# Mutating a nanobody against a Blastopirellula hemerythrin-like protein

The target is a hemerythrin-like domain-containing protein from Blastopirellula.

Target sequence: MRETNTKPDLHQALEDFENLLETPVIPGELPDWCQSATAACTVVHEMLMRKLDDHVSIYKQIEQEDPSLESHVETMRQEDETLRIESRRFLDEFARASSLAEAAEPNEGLVEKVADGVADRAIQFVIAIRKQERAVATWYVESLERDRGDKD

Starting nanobody, numbered sequentially like the target: QVQLQESGGGLVQAGGSLRLSCAASGNTSGIKYSGWYRQAPGKERELVAGISSSGITNYADSVKGRFTISRDNAKNTVYLQMNSLKPEDTAVYYCAVSPSRFGGVNPEYLYWGQGTQVTVSS

Structure prediction before any mutation:
Amino acid sequence: MRETNTKPDLHQALEDFENLLETPVIPGELPDWCQSATAACTVVHEMLMRKLDDHVSIYKQIEQEDPSLESHVETMRQEDETLRIESRRFLDEFARASSLAEAAEPNEGLVEKVADGVADRAIQFVIAIRKQERAVATWYVESLERDRGDKD
Amino acid sequence: QVQLQESGGGLVQAGGSLRLSCAASGNTSGIKYSGWYRQAPGKERELVAGISSSGITNYADSVKGRFTISRDNAKNTVYLQMNSLKPEDTAVYYCAVSPSRFGGVNPEYLYWGQGTQVTVSS
């Protein structure tokens, strides 16, 4: 039996993830928080990989339309690779935090420290994704401008 | 080191309102979690409301709809607006802060204020 997957787009996935990461946790909720964070991170990962795959053709189009933007495109390609690596790392880190929280005799102090550190870095990752999406949109529009105006 | 000073407590009749303030001073730049807690005589200290550095809030079931936590980042101050007060709300109210988003889970991560008495008469 095949189920229809109605996942949010990348923008919504990032908002959901960020809101979860910023929600204060009260006693008894840590395992559920870790599980929810892992699930939200997985959605972000899936949507991000699709978006980064779409970038491949966008970058070729930017270079074709305006070859003077080649250095900007190369910078964006490098950042895309960084984002792919970081996304996989965050999946592993949230999965580890969730595993520690679900242990038979969990060390709550360790779980909290690990989860807090991962969450802090994950917020910076969300910011980096948003920055990359803005950069791609900016240079795509710039490649289509008739004027190709000075950037000074 | 952070220092916390609560104010705004007092005696109020049931159905009334109070607003508690918690002013933070010292090393405040790393605070990710602020919370209000209360302790009635003979009872354990319990969470009332928490707020993250980005303003996301969390409330104990017993106060939802009646209490509102908020913050003023410019003043490094956290507020608890308490409406529709009941005699059961009588307690010493403590402000607490933490550099951890999980400060509400582990009291060892909390820096505590001295407390302010709230007494709700029938």

All structures and binding effects here are predicted by computation, and none has been measured.

## Ile51→Arg/Thr57→Ser/Asn58→Glu

The starting nanobody, our first baseline, has no reliable pose, so these CDR2 residues have no assignable contacts. The variant is predicted to bind more weakly than the baseline. Its placement is also uncertain, leaving the cause unknown.

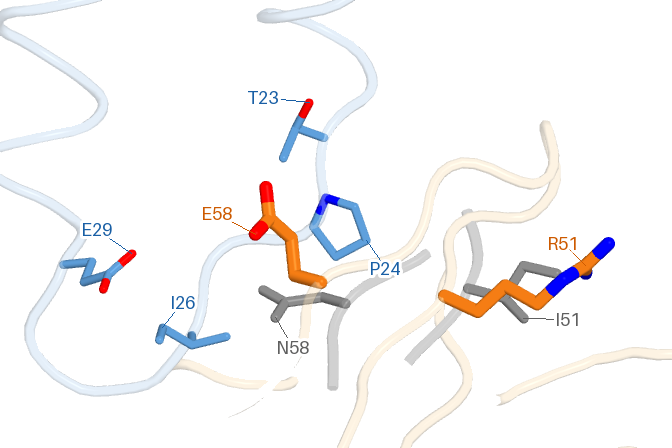
Asn58→Glu and Ile51→Arg with target Thr23, Pro24, Ile26 and Glu29, showing old side chains gray, new ones orange and target residues blue. Only one of the repeated predictions is pictured each time, with dashes for its possible hydrogen bonds; only those that persist from model to model count as bonds in the text.

## Ser53→Asp

This adds a negative charge to CDR2, where the serine has no known partner. The modelled interface is less stable, and there is still no dependable pose to explain why.

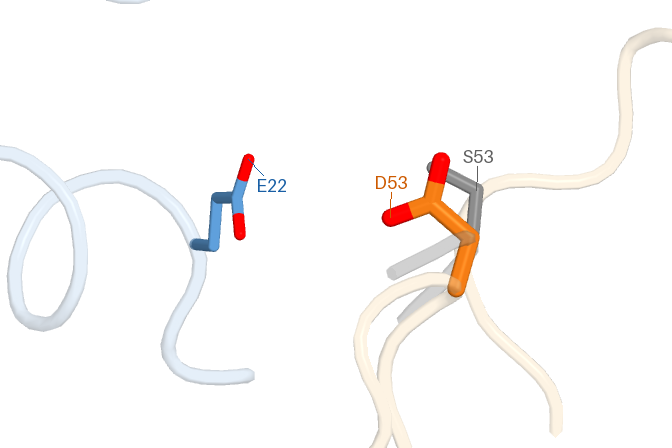
Ser53→Asp with target Glu22.

## Phe102→Trp

An aromatic CDR3 residue, its contacts unresolved, grows larger. The change is predicted to reduce affinity. The extra bulk does not settle the nanobody into a pose.

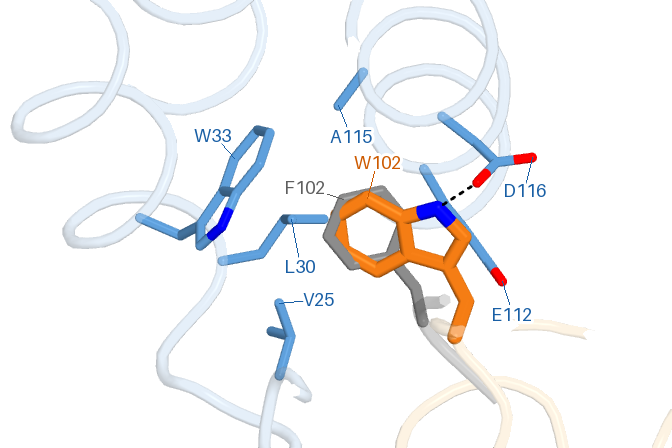
Phe102→Trp with target Val25, Leu30, Trp33 and Asp116.

## Asn58→Tyr/Arg101→Tyr

Tyrosines replace a CDR2 amide and a CDR3 positive charge, neither with established contacts. Together they shift computed binding unfavorably. Docking remains ambiguous, and their effects cannot be separated.

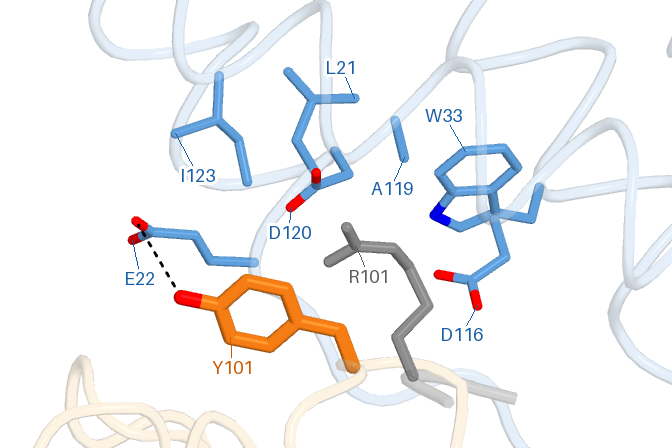
Arg101→Tyr with target Glu22, Asp116, Asp120 and Ile123.

## Phe102→Asp

The same unplaced CDR3 ring now becomes a small acid. This is expected to lower affinity. Losing a hydrophobic group may matter, but no trustworthy pose supports that guess.

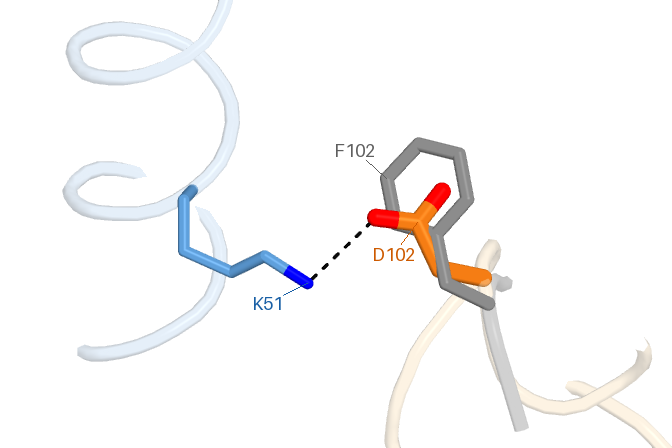
Phe102→Asp with target Lys51, the old binder overlaid on the new pose.

## Ser52→Lys

A CDR2 serine with undetermined contacts becomes long and positively charged. The variant is a weaker binder in the prediction. It too lacks a credible pose, so the starting sequence remains the baseline.

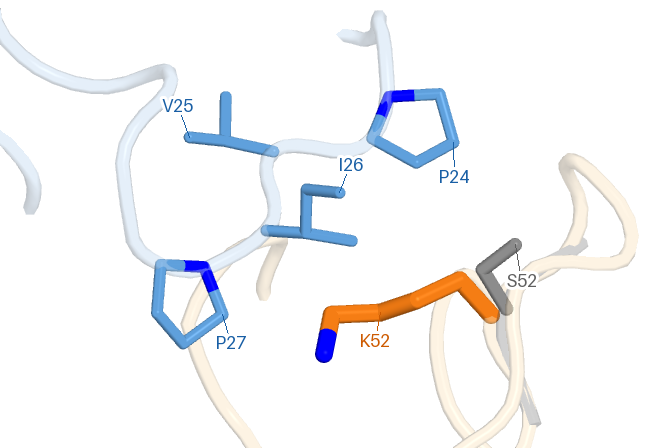
Ser52→Lys with target residues Pro24 to Pro27, the old binder overlaid on the new pose.

## Tyr33→Ile/Phe102→Val

Two aromatics without defined contacts, in CDR1 and CDR3, become smaller branched hydrophobics. The modelled interface is far more stable, and this design becomes the baseline.

A clear pose now emerges. Binder Ile33 rests on target Pro24, while Val102 nestles among target Val25, Trp33, Ala115 and Asp116. Compact side chains probably let the loops seat closely, though this design cannot divide the credit.

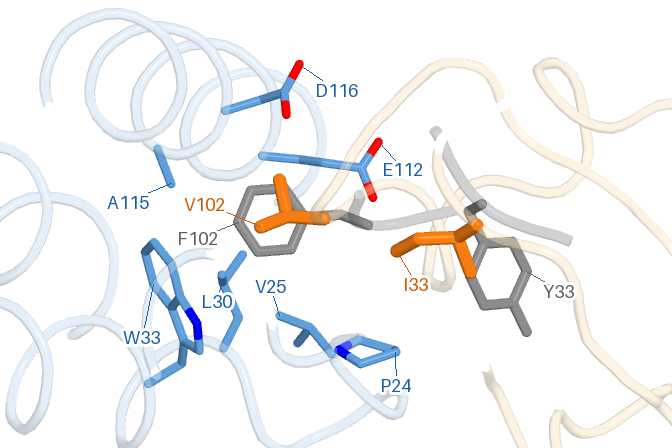
Phe102→Val and Tyr33→Ile with target Pro24, Val25, Trp33, Ala115 and Asp116.

## Ile33→Gln/Asn106→Pro

Ile33 lies against target Pro24, and Asn106 in CDR3 only grazes target Glu112. The pair is predicted to reduce affinity.

Gln33 still reaches Pro24, but Pro106 makes no lasting contact, and binder Arg101 loses its packing on target Ile123. A polar amide may suit the proline ring less well, or the new proline may distort CDR3.

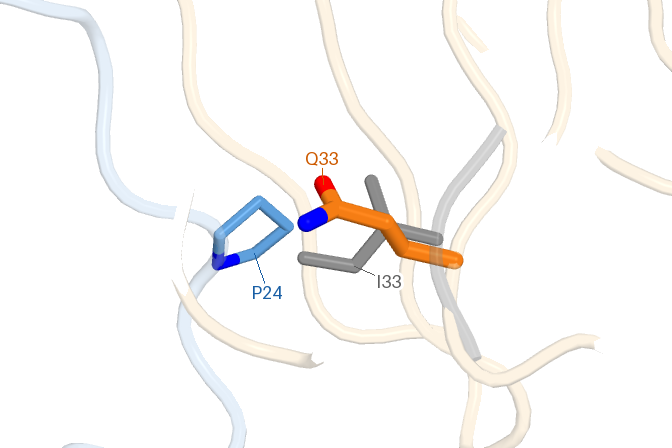
Ile33→Gln with target Pro24.

## Ser54→Thr/Asn58→Thr

In CDR2, Ser54 hydrogen-bonds to target Glu22. Asn58 touches target Thr23, Pro24 and Ile26, and hydrogen-bonds to Glu29 and the Pro24 backbone. The two threonines move predicted binding in the unfavorable direction.

The pose becomes unreliable. Disturbed hydrogen bonding is a possible cause, but either mutation could be responsible.

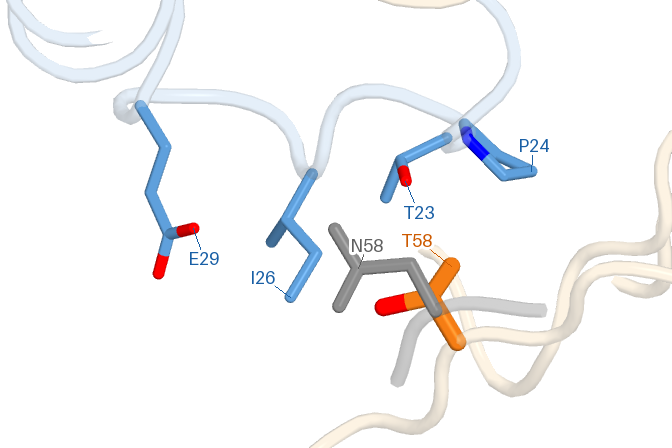
Asn58→Thr with target Thr23, Pro24, Ile26 and Glu29.

## Val105→Leu

Val105 in CDR3 contacts target Pro27 and Glu112, with a backbone hydrogen bond to the latter. Leucine is expected to raise affinity and is carried forward.

Leu105 trades those contacts for target Pro24. Binder Asn106 gains a hydrogen bond to Glu112, while Val102 loses its packing on target Val25. The longer side chain plausibly helps by covering the nonpolar Pro24 ring alongside Ile33.

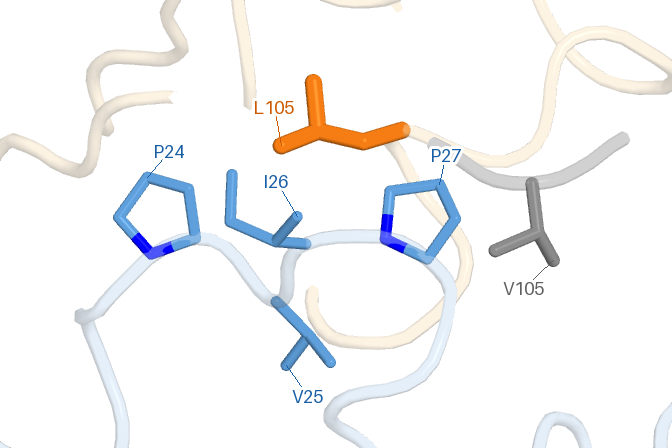
Val105→Leu with target residues Pro24 to Pro27, the old binder overlaid on the new pose.

## Lys32→His/Ser52→Tyr/Arg101→Val

Lys32 in CDR1 forms a salt bridge with target Asp120, and Ser52 hydrogen-bonds to the target's Glu22 backbone. Arg101 pairs with both Glu22 and Asp120, touches target Ile123 and makes a backbone hydrogen bond to target Asp116. This variant is predicted to be a much weaker binder.

No convincing pose survives. Removing two positive charges from an acidic patch is a likely cause, although the bulky Tyr52 could also interfere.

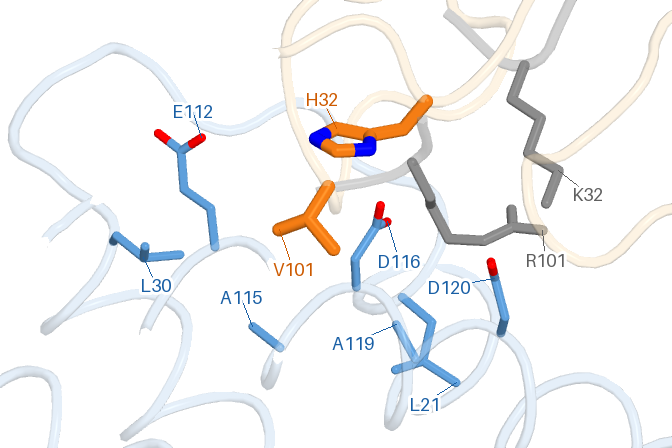
Arg101→Val and Lys32→His with target Leu21, Asp116, Ala119 and Asp120.

## Ser54→Pro

In the current baseline, Ser54 just brushes target Glu22. With proline the computed interface is more stable, giving a new baseline.

Pro54 packs against Glu22. Binder Leu105 picks up target Pro27, while Asn106 loses its packing on target Glu112. Proline may stiffen the CDR2 turn while giving up little, since the serine was hardly engaged.

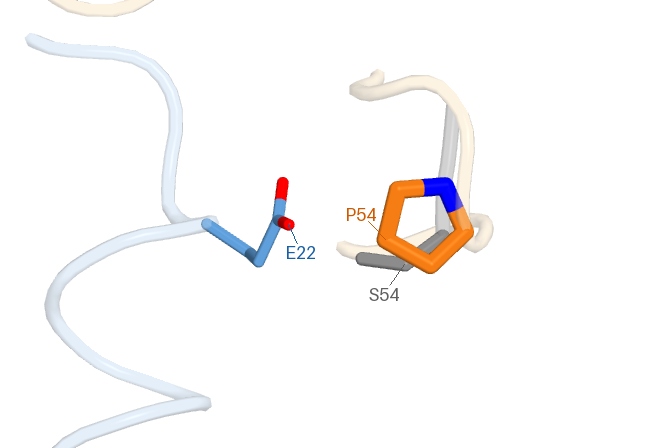
Ser54→Pro with target Glu22.

## Asn58→Met

Asn58 sits against target Thr23, Pro24 and Ile26 and hydrogen-bonds to the Pro24 backbone. Methionine is an affinity-reducing change in the model.

It keeps Pro24 and Ile26 but loses Thr23 and the hydrogen bond. Its flexible side chain apparently offers too little in return.

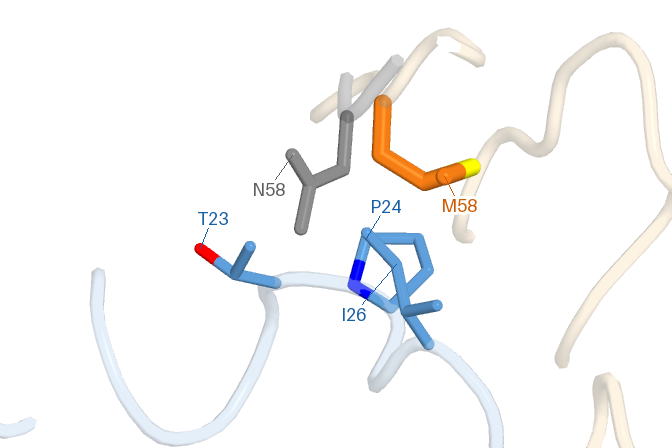
Asn58→Met with target Thr23, Pro24 and Ile26.

## Asn58→Val/Ser100→Arg/Gly103→Thr

Asn58 holds those same contacts. In CDR3, Ser100 hydrogen-bonds to target Asp116, and Gly103 has no consistent partner. The trio shifts predicted binding favorably, and all three mutations join the baseline.

Arg100 forms a salt bridge with Asp116. Thr103 hydrogen-bonds to Asp116 through both backbone and side chain and touches target Glu112. Val102 gains a backbone-to-backbone hydrogen bond with target Val25, while Val58 retains only Pro24.

The binder also gives up the Lys32 salt bridge, the Arg101 backbone bond to Asp116 and the contact of framework Leu47 with target Ile26. The new bonds around Asp116 plausibly outweigh these losses, but no mutation is tested alone.

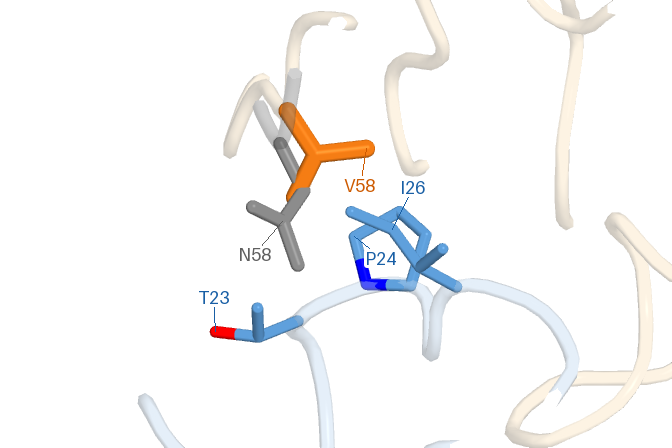
Asn58→Val with target Thr23, Pro24 and Ile26.

## Ser52→Arg/Ile56→Glu/Leu105→Ile

Ser52 hydrogen-bonds to the target's Glu22 backbone and, like Leu105, touches target Pro24. Ile56 in CDR2 covers target Asn19, Glu22 and Thr23. The combination is expected to lower affinity sharply.

The nanobody can no longer be placed reliably. Arg52 may crowd the target backbone, Glu56 may repel Glu22, and Ile105 may fit differently, but their shares are unknown.

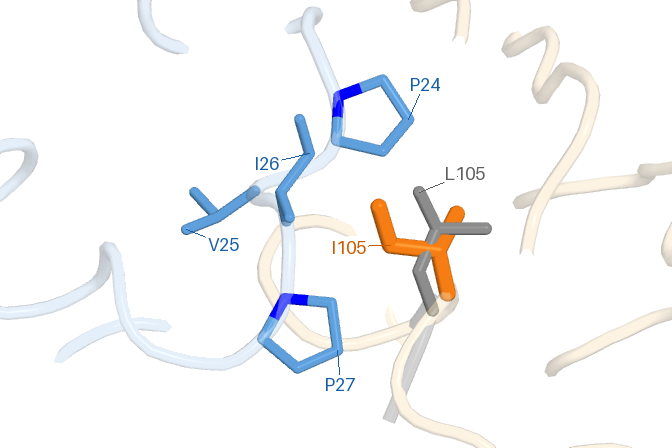
Leu105→Ile with target residues Pro24 to Pro27.

## Pro54→Ser/Val102→Phe

Both positions return to their starting residues. Pro54 leans on target Glu22. Val102 packs among target Val25, Trp33, Ala115 and Asp116, with backbone hydrogen bonds to Val25 and Asp116. The variant is predicted to bind far more weakly.

Ser54 hydrogen-bonds to Glu22, and Phe102 reaches target Leu30 but loses both backbone bonds. Binder Leu47 and Leu105 gain contacts, while Tyr109 stops packing on target Glu112. The ring may displace CDR3, and removing Pro54 probably contributes.

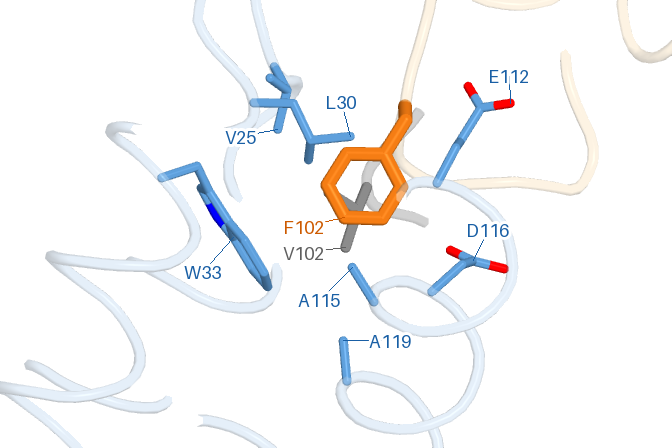
Val102→Phe with target Val25, Leu30, Trp33, Ala115 and Asp116.

## Val102→Phe

Here Pro54 stays, and only Val102 changes, in its pocket between target Val25 and Asp116. The modelled interface is much less stable.

Phe102 keeps the Val25 backbone bond and adds target Leu30 and Ala119, but loses its bond to Asp116. Binder Thr103 loses its side-chain hydrogen bond and packing there, and Tyr109 its packing on target Glu112. The ring seems to touch more of the target at the expense of its neighbors' fit.

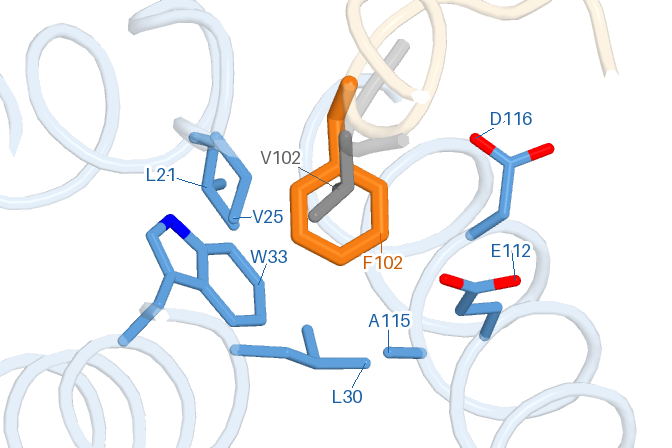
Val102→Phe with target Leu21, Val25, Leu30, Trp33 and Asp116.

## Val102→Leu

Val102, with the same pocket contacts and backbone bonds, now grows by one carbon. The computed result is a large drop in affinity.

Leu102 preserves all of valine's contacts, and Leu47 regains target Ile26. However, binder Val58, Arg100 and Arg101 lose packing on target Pro24, Asp116 and Ala119, respectively. Slight overfilling may shift the nanobody, though the contacts only partly explain so large an effect.

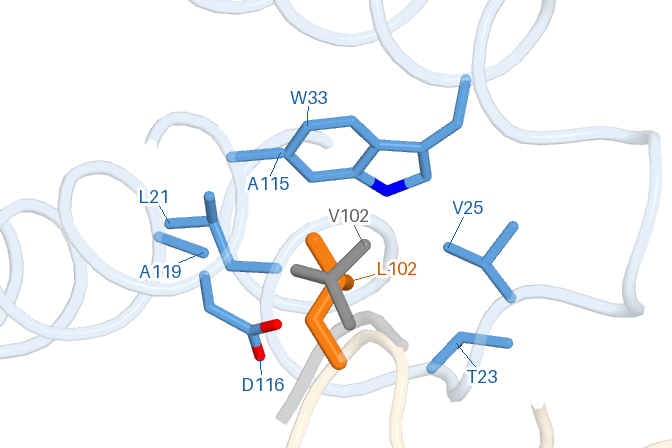
Val102→Leu with target Val25, Trp33, Ala115 and Asp116.

## What the predictions favor

The best design overall carries Tyr33→Ile/Ser54→Pro/Asn58→Val/Ser100→Arg/Phe102→Val/Gly103→Thr/Val105→Leu. It has a confidently modelled interface and is predicted to bind far better than the start.

Final sequence: QVQLQESGGGLVQAGGSLRLSCAASGNTSGIKISGWYRQAPGKERELVAGISSPGITVYADSVKGRFTISRDNAKNTVYLQMNSLKPEDTAVYYCAVSPRRVTGLNPEYLYWGQGTQVTVSS

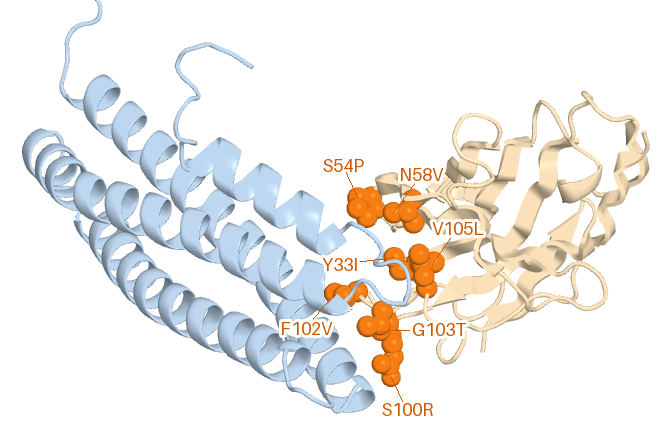
The final complex, with the target pale blue, the binder pale orange and the mutated side chains as orange spheres.

The predictions favor a compact, branched hydrophobic residue at binder position 102, between target Val25, Trp33 and Ala115. Valine fits, whereas leucine and phenylalanine cost heavily.

Around the target's Pro24, they favor nonpolar cover from binder Ile33, Val58 and Leu105. In CDR2, Pro54 and Ile56 lie against target Glu22, and little Ser52 bonds to its backbone.

The target's acidic residues call for positive charges and hydrogen-bond donors. Binder Arg101 bridges Glu22 and Asp120, Arg100 and Thr103 hold Asp116, and Asn106 and Tyr109 bond to Glu112.

The things to avoid are extra bulk at binder positions 52 and 102, new acids in the binding loops, and loss of Arg101. Much of that evidence comes from combined mutations or uncertain poses, so the firmest lesson is the size limit at 102.